# Nanobody replacements against a Limosilactobacillus eL8-family protein

The target is a ribosomal protein eL8/eL30/eS12/Gadd45 domain-containing protein from Limosilactobacillus.

Target sequence: MIKNKRQTMNLLGIARRAQKVVSGEATVLKAIQTQSVRLVFLAQDAGSATSKKFNDKCAYYNVPLNQSFTKLELSQAIGQSRTVIGITQSGFARKFEELLAMD

Starting nanobody, numbered sequentially along the chain: QVQLVESGGGLVQAGGSLRLSCAASGRTSSIINVGWFRQAPGKERDIVAAIRWRSGTPYYADSVKGRFTISRDNAKNTVYLQMNSLKPEDTAVYYCNALIGTRSPYSYGSSWGQGTQVTVSS

A model of the two together, with the target as the first chain:
Amino acid sequence: MIKNKRQTMNLLGIARRAQKVVSGEATVLKAIQTQSVRLVFLAQDAGSATSKKFNDKCAYYNVPLNQSFTKLELSQAIGQSRTVIGITQSGFARKFEELLAMD
Amino acid sequence: QVQLVESGGGLVQAGGSLRLSCAASGRTSSIINVGWFRQAPGKERDIVAAIRWRSGTPYYADSVKGRFTISRDNAKNTVYLQMNSLKPEDTAVYYCNALIGTRSPYSYGSSWGQGTQVTVSS
Repeated sequence: MIKNKRQTMNLLGIARRAQKVVSGEATVLKAIQTQSVRLVFLAQDAGSATSKKFNDKCAYYNVPLNQSFTKLELSQAIGQSRTVIGITQSGFARKFEELLAMD
Repeated sequence: QVQLVESGGGLVQAGGSLRLSCAASGRTSSIINVGWFRQAPGKERDIVAAIRWRSGTPYYADSVKGRFTISRDNAKNTVYLQMNSLKPEDTAVYYCNALIGTRSPYSYGSSWGQGTQVTVSS
């Protein structure tokens, strides 16, 4: 069960409108490698190869990762069909981590 | 869960050295990575270095390569950041961060220390 799911989804919409998200596999992968994202949301139902790739990269570059939401849920939150979303601002990232209780 | 305590910050002249320590306690078997981040006034908190908990494989930001060394003492669950050839631009609050595997096989949460101030005078 995901704590504060509605609040998290609302904050995703706010972060998108504030232009503090990047999305799409290639874009987010590059952003992880260049340290321009502070938190990654990856769809729970992403394919196994995609999941392994992003999990490995986030671990290597010390980027928090959440994989608790389906592609449908993430896409609805930002108004675009996306499997992976990166949060670029540390303030938003810390707020998301608080809402998710990721520890 | 996991608690992190930083130590070793202080005032040092340019060209000098400091060693930061990050002691981890709690469910340390859940740790994936430990990293050092730093934040100067008015700036974002940026990664400095990280080390994979099990393998000891390090990562360094370009700005510190060749000057900083990250290491882990397995017996003490402690991660060190040896900072050599310090410059005024290294002045910041340094934070230790642990990526923690959650019960979800593909989620990593964060645990943060309280930070330690490093000031490099010219």

All structures and binding effects described here come from computation, and none is an experimental measurement.

## Ser104→Leu and Ser107→Thr

In the binder's CDR3, Ser104 has no steady target contact, while Ser107 hydrogen-bonds to the backbone of target Gln67. How do these replacements affect recognition?

Prediction: Recognition suffers relative to the starting design, which remains the parent. The mutant has no reliable pose, so contacts cannot show which replacement is responsible.

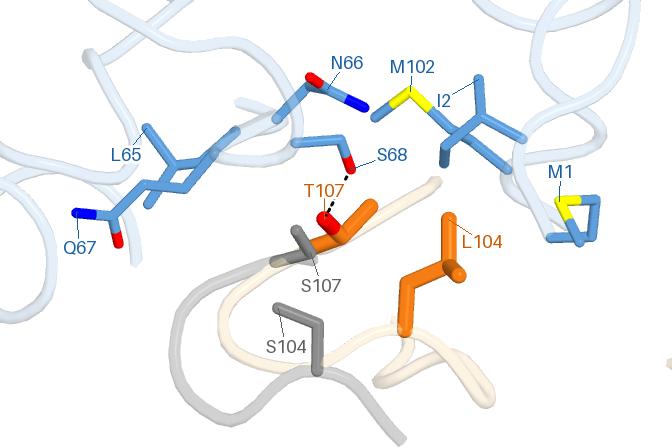
Ser104→Leu and Ser107→Thr near target Leu65 to Ser68, with old side chains gray, new ones orange and target residues blue. These views use one predicted model apiece and draw its polar contacts as dashes; the discussion ignores those that don't recur across predictions.

## Pro58→Gly and Tyr108→His

CDR2 Pro58 grazes target Tyr60. CDR3 Tyr108 hydrogen-bonds to target Asn55, packs against Asn55, Cys58, Ala59 and Leu65, and pairs backbones with Leu65. Assuming both are replaced, does binding drop?

Prediction: No, it stays about level, and the parent is kept. Gly58 makes no steady contact, and His108 retains only the Leu65 interactions, adding a hydrogen bond to that backbone. Backbone pairing may matter more here than the tyrosine's reach.

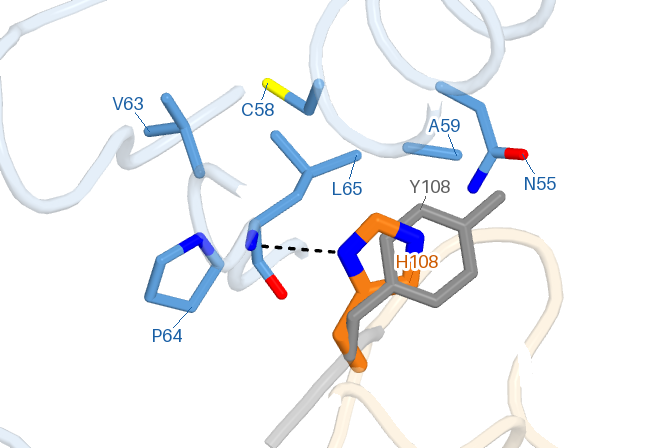
Tyr108→His with target Asn55, Cys58, Ala59 and Leu65.

## Ala50→Gly and Leu99→Thr

CDR2 Ala50 rests against target Asn62, and CDR3 Leu99 covers target Asn62, Val63 and Pro64. Does this pair weaken or strengthen binding?

Prediction: It weakens binding greatly, leaving no dependable pose. Both replacements remove nonpolar bulk, probably loosening the fit around this target loop.

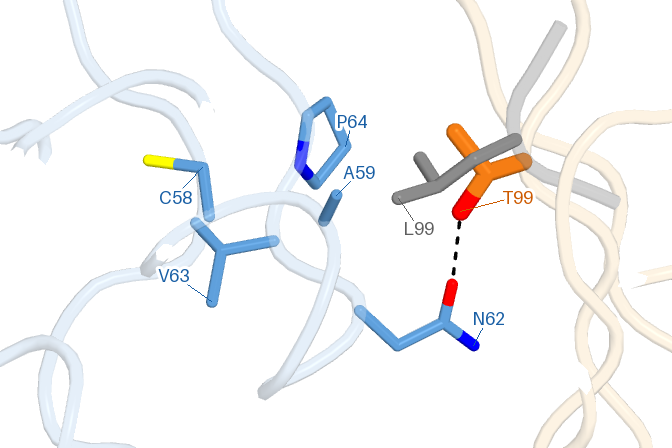
Leu99→Thr with target Asn62, Val63 and Pro64.

## Tyr108→Pro and Gly109→Ser

Binder Tyr108 pairs with the backbone of target Leu65, and neighbouring Gly109 brushes target Glu97 and Met102. What happens to recognition?

Prediction: It suffers badly, and the binder cannot be placed with confidence. Proline lacks a backbone NH and may disrupt the pairing, though the serine could also contribute.

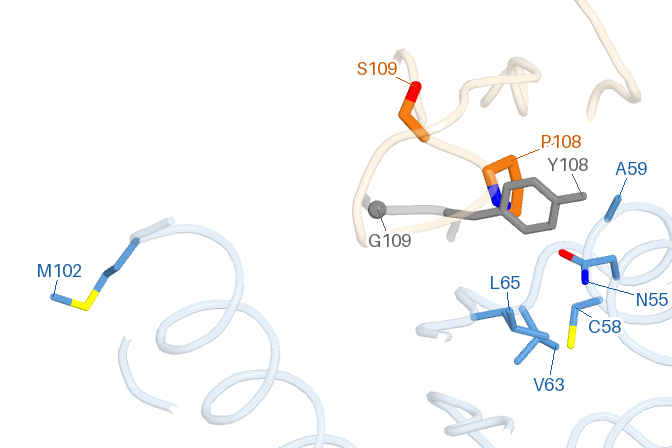
Tyr108→Pro and Gly109→Ser with target Asn55, Leu65 and Met102.

## Ser104→Gly and Gly109→Asp

In CDR3, Ser104 holds no steady contact and Gly109 lies lightly against target Glu97 and Met102. Suppose both change: does binding fall?

Prediction: Yes, steeply, with no trustworthy pose. Asp109 would bring negative charge near target Glu97, and Gly104 may make the loop more flexible.

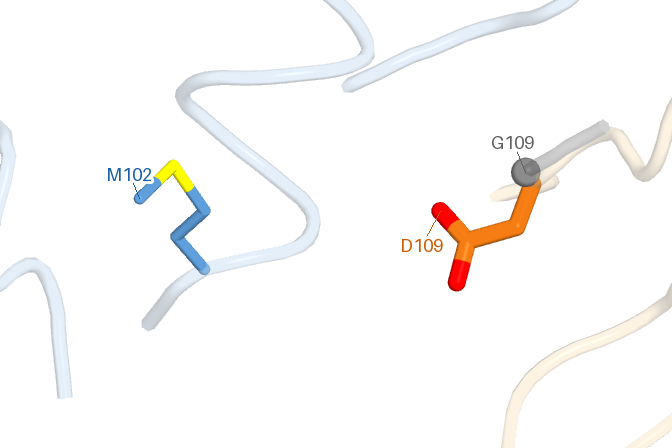
Gly109→Asp beside target Met102.

## Leu99→His and Ser110→Asp

Binder Leu99 packs on the target's Asn62 to Pro64, while CDR3 Ser110 hydrogen-bonds to target Glu97 through side chain and backbone. Is binding weakened or strengthened?

Prediction: It is much weaker, and no convincing pose emerges. Histidine may fit the leucine's site poorly, and aspartate would probably repel Glu97.

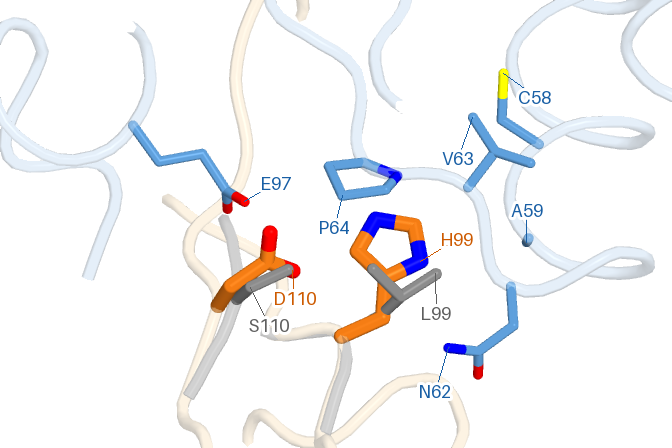
Leu99→His and Ser110→Asp laid onto the parent's pose, with target Asn62, Pro64 and Glu97.

## Tyr108→Val and Gly109→Leu

Binder Tyr108 spans the target from Asn55 to Leu65, whereas Gly109 only skims target Glu97 and Met102. How well does this mutant recognise the target?

Prediction: Recognition improves greatly, and the mutant becomes the parent. Val108 keeps only the backbone pairing with Leu65, while Leu109 packs against Leu100 and Ala101 on a target helix. Binder Tyr106 loses its packing on target Asn55, and Ser107 its bond to the Gln67 backbone. The new hydrophobic contact plausibly outweighs these losses, although neither replacement is tested alone.

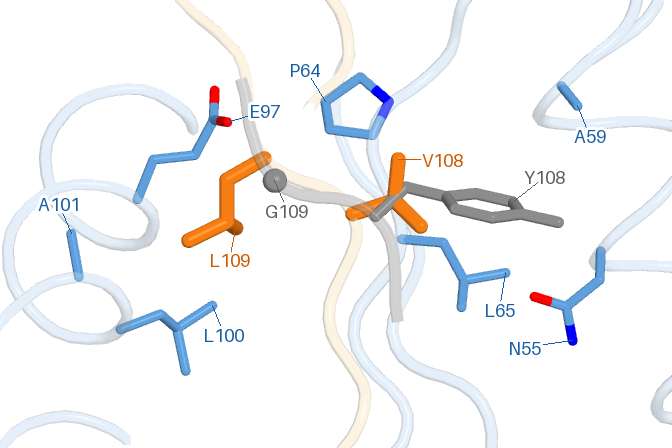
Tyr108→Val and Gly109→Leu with target Leu65, Leu100 and Ala101.

## Ala50→Phe and Ser110→Tyr

Binder Ala50 touches target Asn62, and Ser110 hydrogen-bonds to target Glu97. If both become aromatic, does binding drop?

Prediction: No, it rises, and both replacements carry forward. Phe50 packs on target Tyr61 and Asn62. Tyr110 lies against target Asn62, Pro64 and Glu97 and hydrogen-bonds to the Asn62 backbone. Binder Ile32 and Asn33 gain packing, while Tyr59 leaves target Tyr60 and Tyr61, and Asn97 loses its bond to Asn62. Bridging the target's loop and helix with Tyr110 may explain the gain.

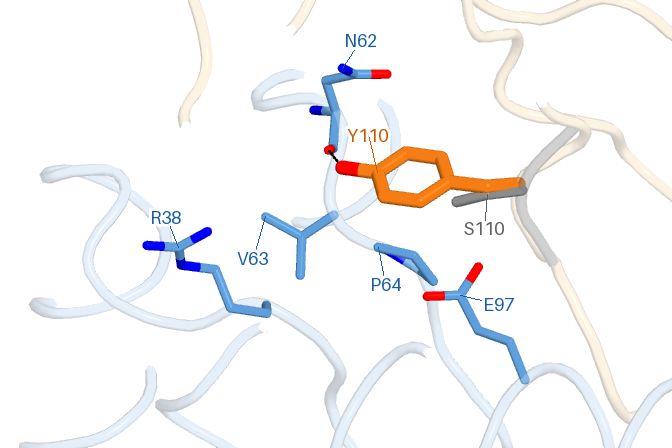
Ser110→Tyr with target Asn62, Pro64 and Glu97.

## Tyr106→Gly and Ser107→Thr

CDR3 Tyr106 packs on target Gln67 and Ser68, with backbone hydrogen bonds to Asn66 and Gln67. Ser107 now hydrogen-bonds to target Asn66. Do these replacements weaken or strengthen binding?

Prediction: They strengthen it, giving a new parent. Gly106 keeps the backbone pairing with Gln67, and Thr107 bonds to both Asn66 and Ser68. Binder Asn97 regains target Asn62, and Leu109 adds packing on target Glu97. The ring at 106 appears dispensable. Thr107 also featured in the first mutant, so that setback may reflect Leu104 or the different surrounding loop.

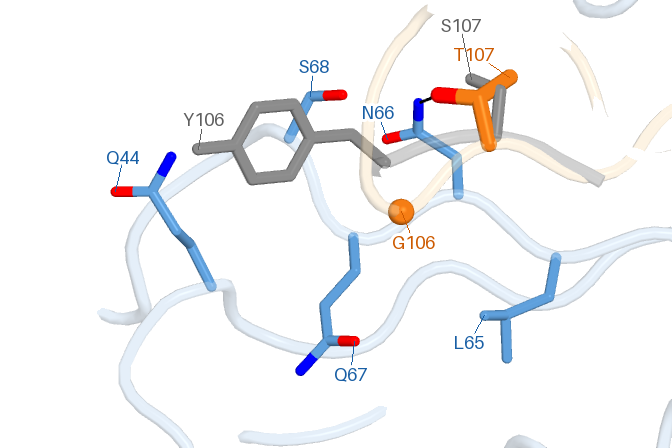
Tyr106→Gly and Ser107→Thr with target Asn66, Gln67 and Ser68.

## Phe50→Ala and Tyr110→Ser

Binder Phe50 packs on target Tyr61 and Asn62, while Tyr110 bridges target Asn62, Pro64 and Glu97. How does restoring the starting residues affect recognition?

Prediction: Recognition suffers greatly, so the parent stands. Ala50 scarcely reaches Asn62, and Ser110 bonds only to Glu97. Binder Tyr59 returns to target Tyr60 and Tyr61, apparently without compensating. At least one of the rings seems important.

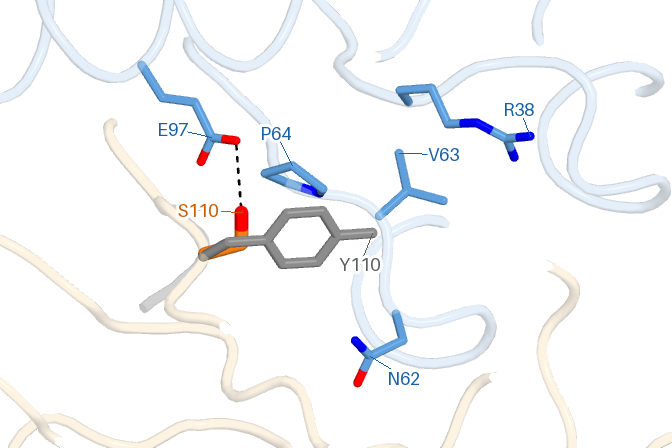
Tyr110→Ser with target Asn62, Pro64 and Glu97.

## Asn33→Tyr and Arg52→Leu

CDR1 Asn33 hydrogen-bonds to target Asn62 and the Ala59 backbone. CDR2 Arg52 packs on target Tyr60 and bonds to its backbone. With both replaced, does binding decline?

Prediction: Yes, sharply, and the pose becomes uncertain. Leucine cannot supply arginine's hydrogen bond, and tyrosine may be too large for the asparagine's place at this helix end.

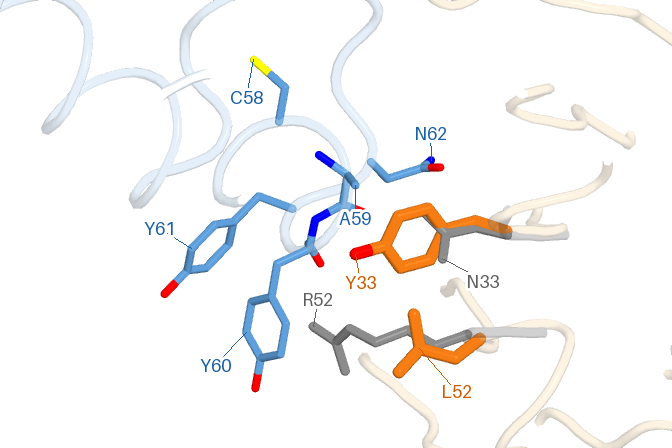
Asn33→Tyr and Arg52→Leu laid onto the parent's pose, with target Ala59, Tyr60 and Asn62.

## Tyr59→His and Leu109→Asp

CDR2 Tyr59 leans on target Gln35, and CDR3 Leu109 on target Glu97, Leu100 and Ala101. Is the mutant's binding weaker or stronger?

Prediction: It is far weaker, without a reliable pose. Aspartate puts charge against a nonpolar patch beside an acidic residue. Both mutants carrying Asp109 fare badly, which supports this reading without clearing His59.

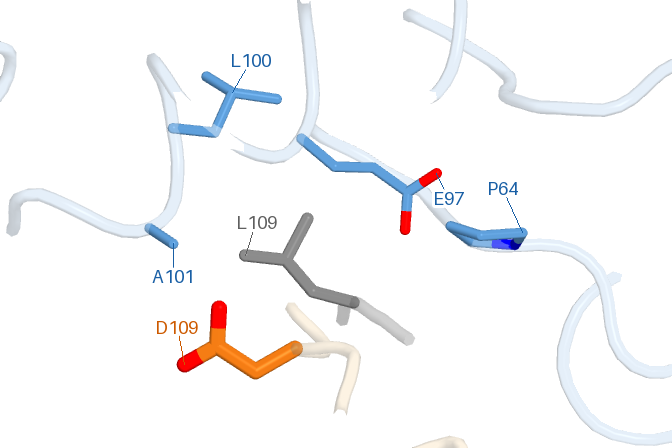
Leu109→Asp laid onto the parent's pose, with target Glu97, Leu100 and Ala101.

## Asn97→Asp and Ser104→Gly

In CDR3, Asn97 hydrogen-bonds to target Asn62, and Ser104 just brushes target Asp103. What is the effect on recognition?

Prediction: Recognition deteriorates greatly. Asp97 hardly touches Asn62, and Gly104 has no steady contact. Binder Glu44 also loses a salt bridge to target Arg38, and Tyr110 its backbone bond to target Glu97. Aspartate may fail because it cannot donate a side-chain hydrogen bond, but Gly104 appears in another poor mutant and could share the blame.

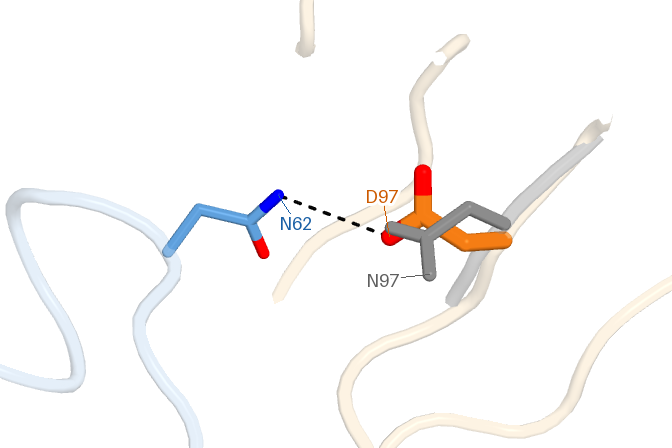
Asn97→Asp beside target Asn62.

## Arg52→Trp and Thr107→Met

Binder Arg52 engages the ring and backbone of target Tyr60, while Thr107 hydrogen-bonds to target Asn66 and Ser68. Assuming these replacements are made, does binding drop?

Prediction: Yes, by a wide margin, with no credible pose. Methionine lacks the hydroxyl that suits this polar loop, and rigid tryptophan may be unable to mimic arginine's reach.

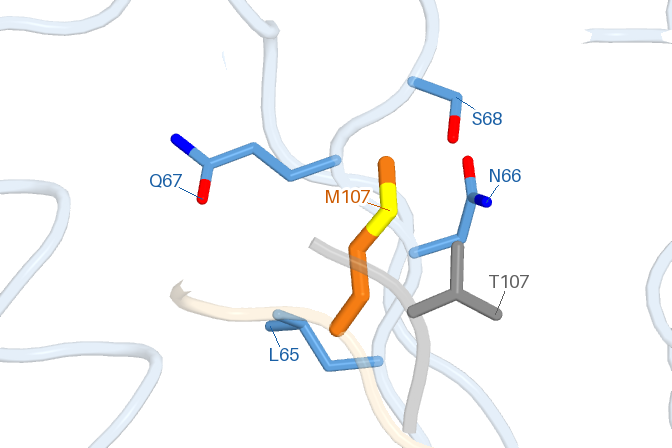
Thr107→Met laid onto the parent's pose, with target Asn66, Gln67 and Ser68.

## Arg52→Val and Leu99→Ala

Binder Arg52 contacts target Tyr60, and Leu99 packs against target Asn62 and Pro64. Does shortening both weaken or strengthen binding?

Prediction: It weakens binding severely, and no pose is well supported. Valine cannot form the arginine's hydrogen bond, and alanine probably leaves a gap over Pro64.

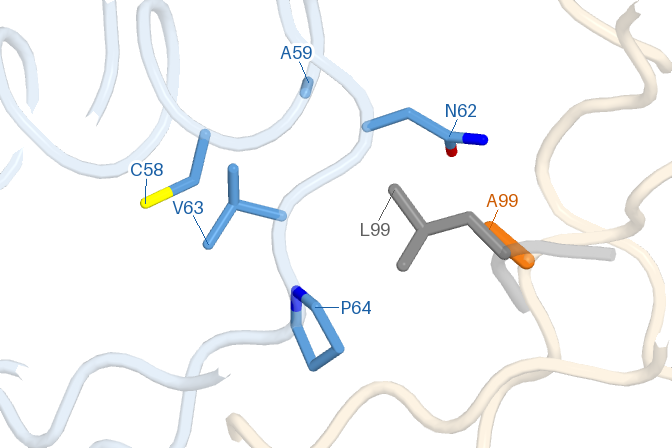
Leu99→Ala with target Asn62, Val63 and Pro64.

## Phe50→Ala and Gly101→Arg

Binder Phe50 sits against target Tyr61 and Asn62, while CDR3 Gly101 has no steady target contact. How does recognition respond?

Prediction: It improves, and this mutant becomes the parent. Ala50 still packs on Asn62. Binder Ile47 now reaches target Asn62, and Tyr59 bonds to target Gln35 and packs on Tyr60, although Ile32 and Asn33 lose packing. Arg101 makes no steady contact, so any contribution from it is unexplained. Since Ala50 is tolerated here, the earlier double reversion probably suffered mainly from losing Tyr110.

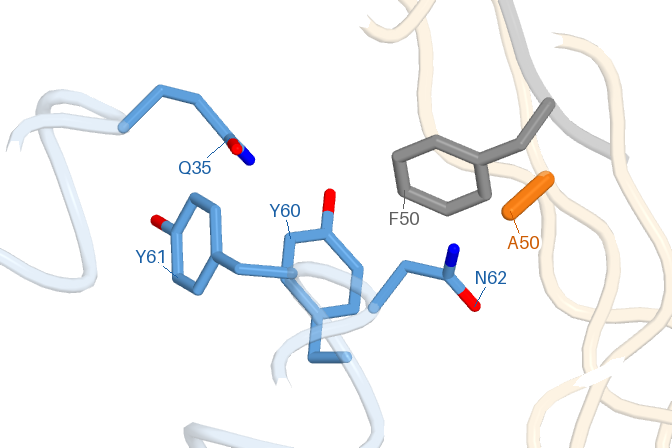
Phe50→Ala with target Gln35, Tyr60, Tyr61 and Asn62.

## Arg52→Lys and Tyr110→Phe

In this parent, binder Arg52 only grazes target Ala59. Tyr110 packs on target Asn62, Pro64 and Glu97, and hydrogen-bonds to Glu97 and the Asn62 backbone. If both are replaced, does binding fall?

Prediction: Yes, it falls, and the parent is retained. Lys52 packs on target Tyr60 and bonds to its backbone. Phe110 keeps the packing but loses the hydrogen bonds, and binder Ile47 and Ala50 slip off target Asn62. The missing hydroxyl is a plausible cause, though lysine's effect is not separated.

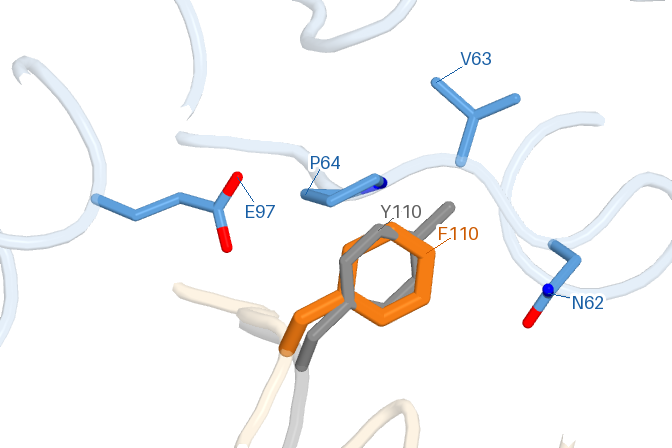
Tyr110→Phe with target Asn62, Pro64 and Glu97.

## The resulting design

The best design is the parent produced by Phe50→Ala and Gly101→Arg. It has a confidently modelled interface and is predicted to bind far better than the start. Its net replacements all lie in CDR3: Gly101→Arg, Tyr106→Gly, Ser107→Thr, Tyr108→Val, Gly109→Leu and Ser110→Tyr.

Final sequence: QVQLVESGGGLVQAGGSLRLSCAASGRTSSIINVGWFRQAPGKERDIVAAIRWRSGTPYYADSVKGRFTISRDNAKNTVYLQMNSLKPEDTAVYYCNALIRTRSPGTVLYSWGQGTQVTVSS

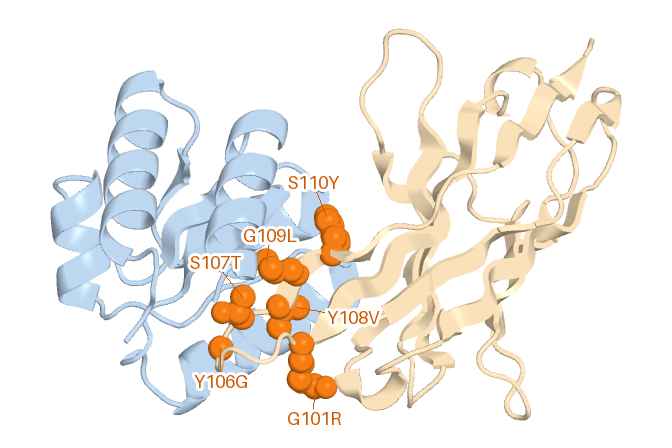
The final complex, with the target pale blue, the binder pale orange and side chains that differ from the start as orange spheres.

## What the predictions favor

Because replacements come in pairs, individual preferences are inferences. The predictions favor a CDR3 that runs along the target's Leu65 to Ser68, pairing backbones through binder positions 106 and 108, where large rings are unnecessary. Between them, a small hydroxyl side chain such as Thr107 suits target Asn66 and Ser68. Hydrophobic Leu109 covers target Leu100 and Ala101, and Tyr110 offers both a ring for Pro64 and a hydroxyl for the Asn62 backbone.

Target Asn62 is the hub. The predictions favor neutral amides at binder positions 33 and 97 to hydrogen-bond with it, and nonpolar Ile47, Ala50 and Leu99 to enclose it. At the edges, binder Tyr59 meets target Gln35, Tyr60 and Tyr61, and Asp46 forms a salt bridge with target Arg38.

The predictions disfavor mutants with aspartate at binder positions 97, 109 or 110, proline at 108, glycine at 104, a smaller or polar residue at 99, or a hydrophobic residue in place of Arg52.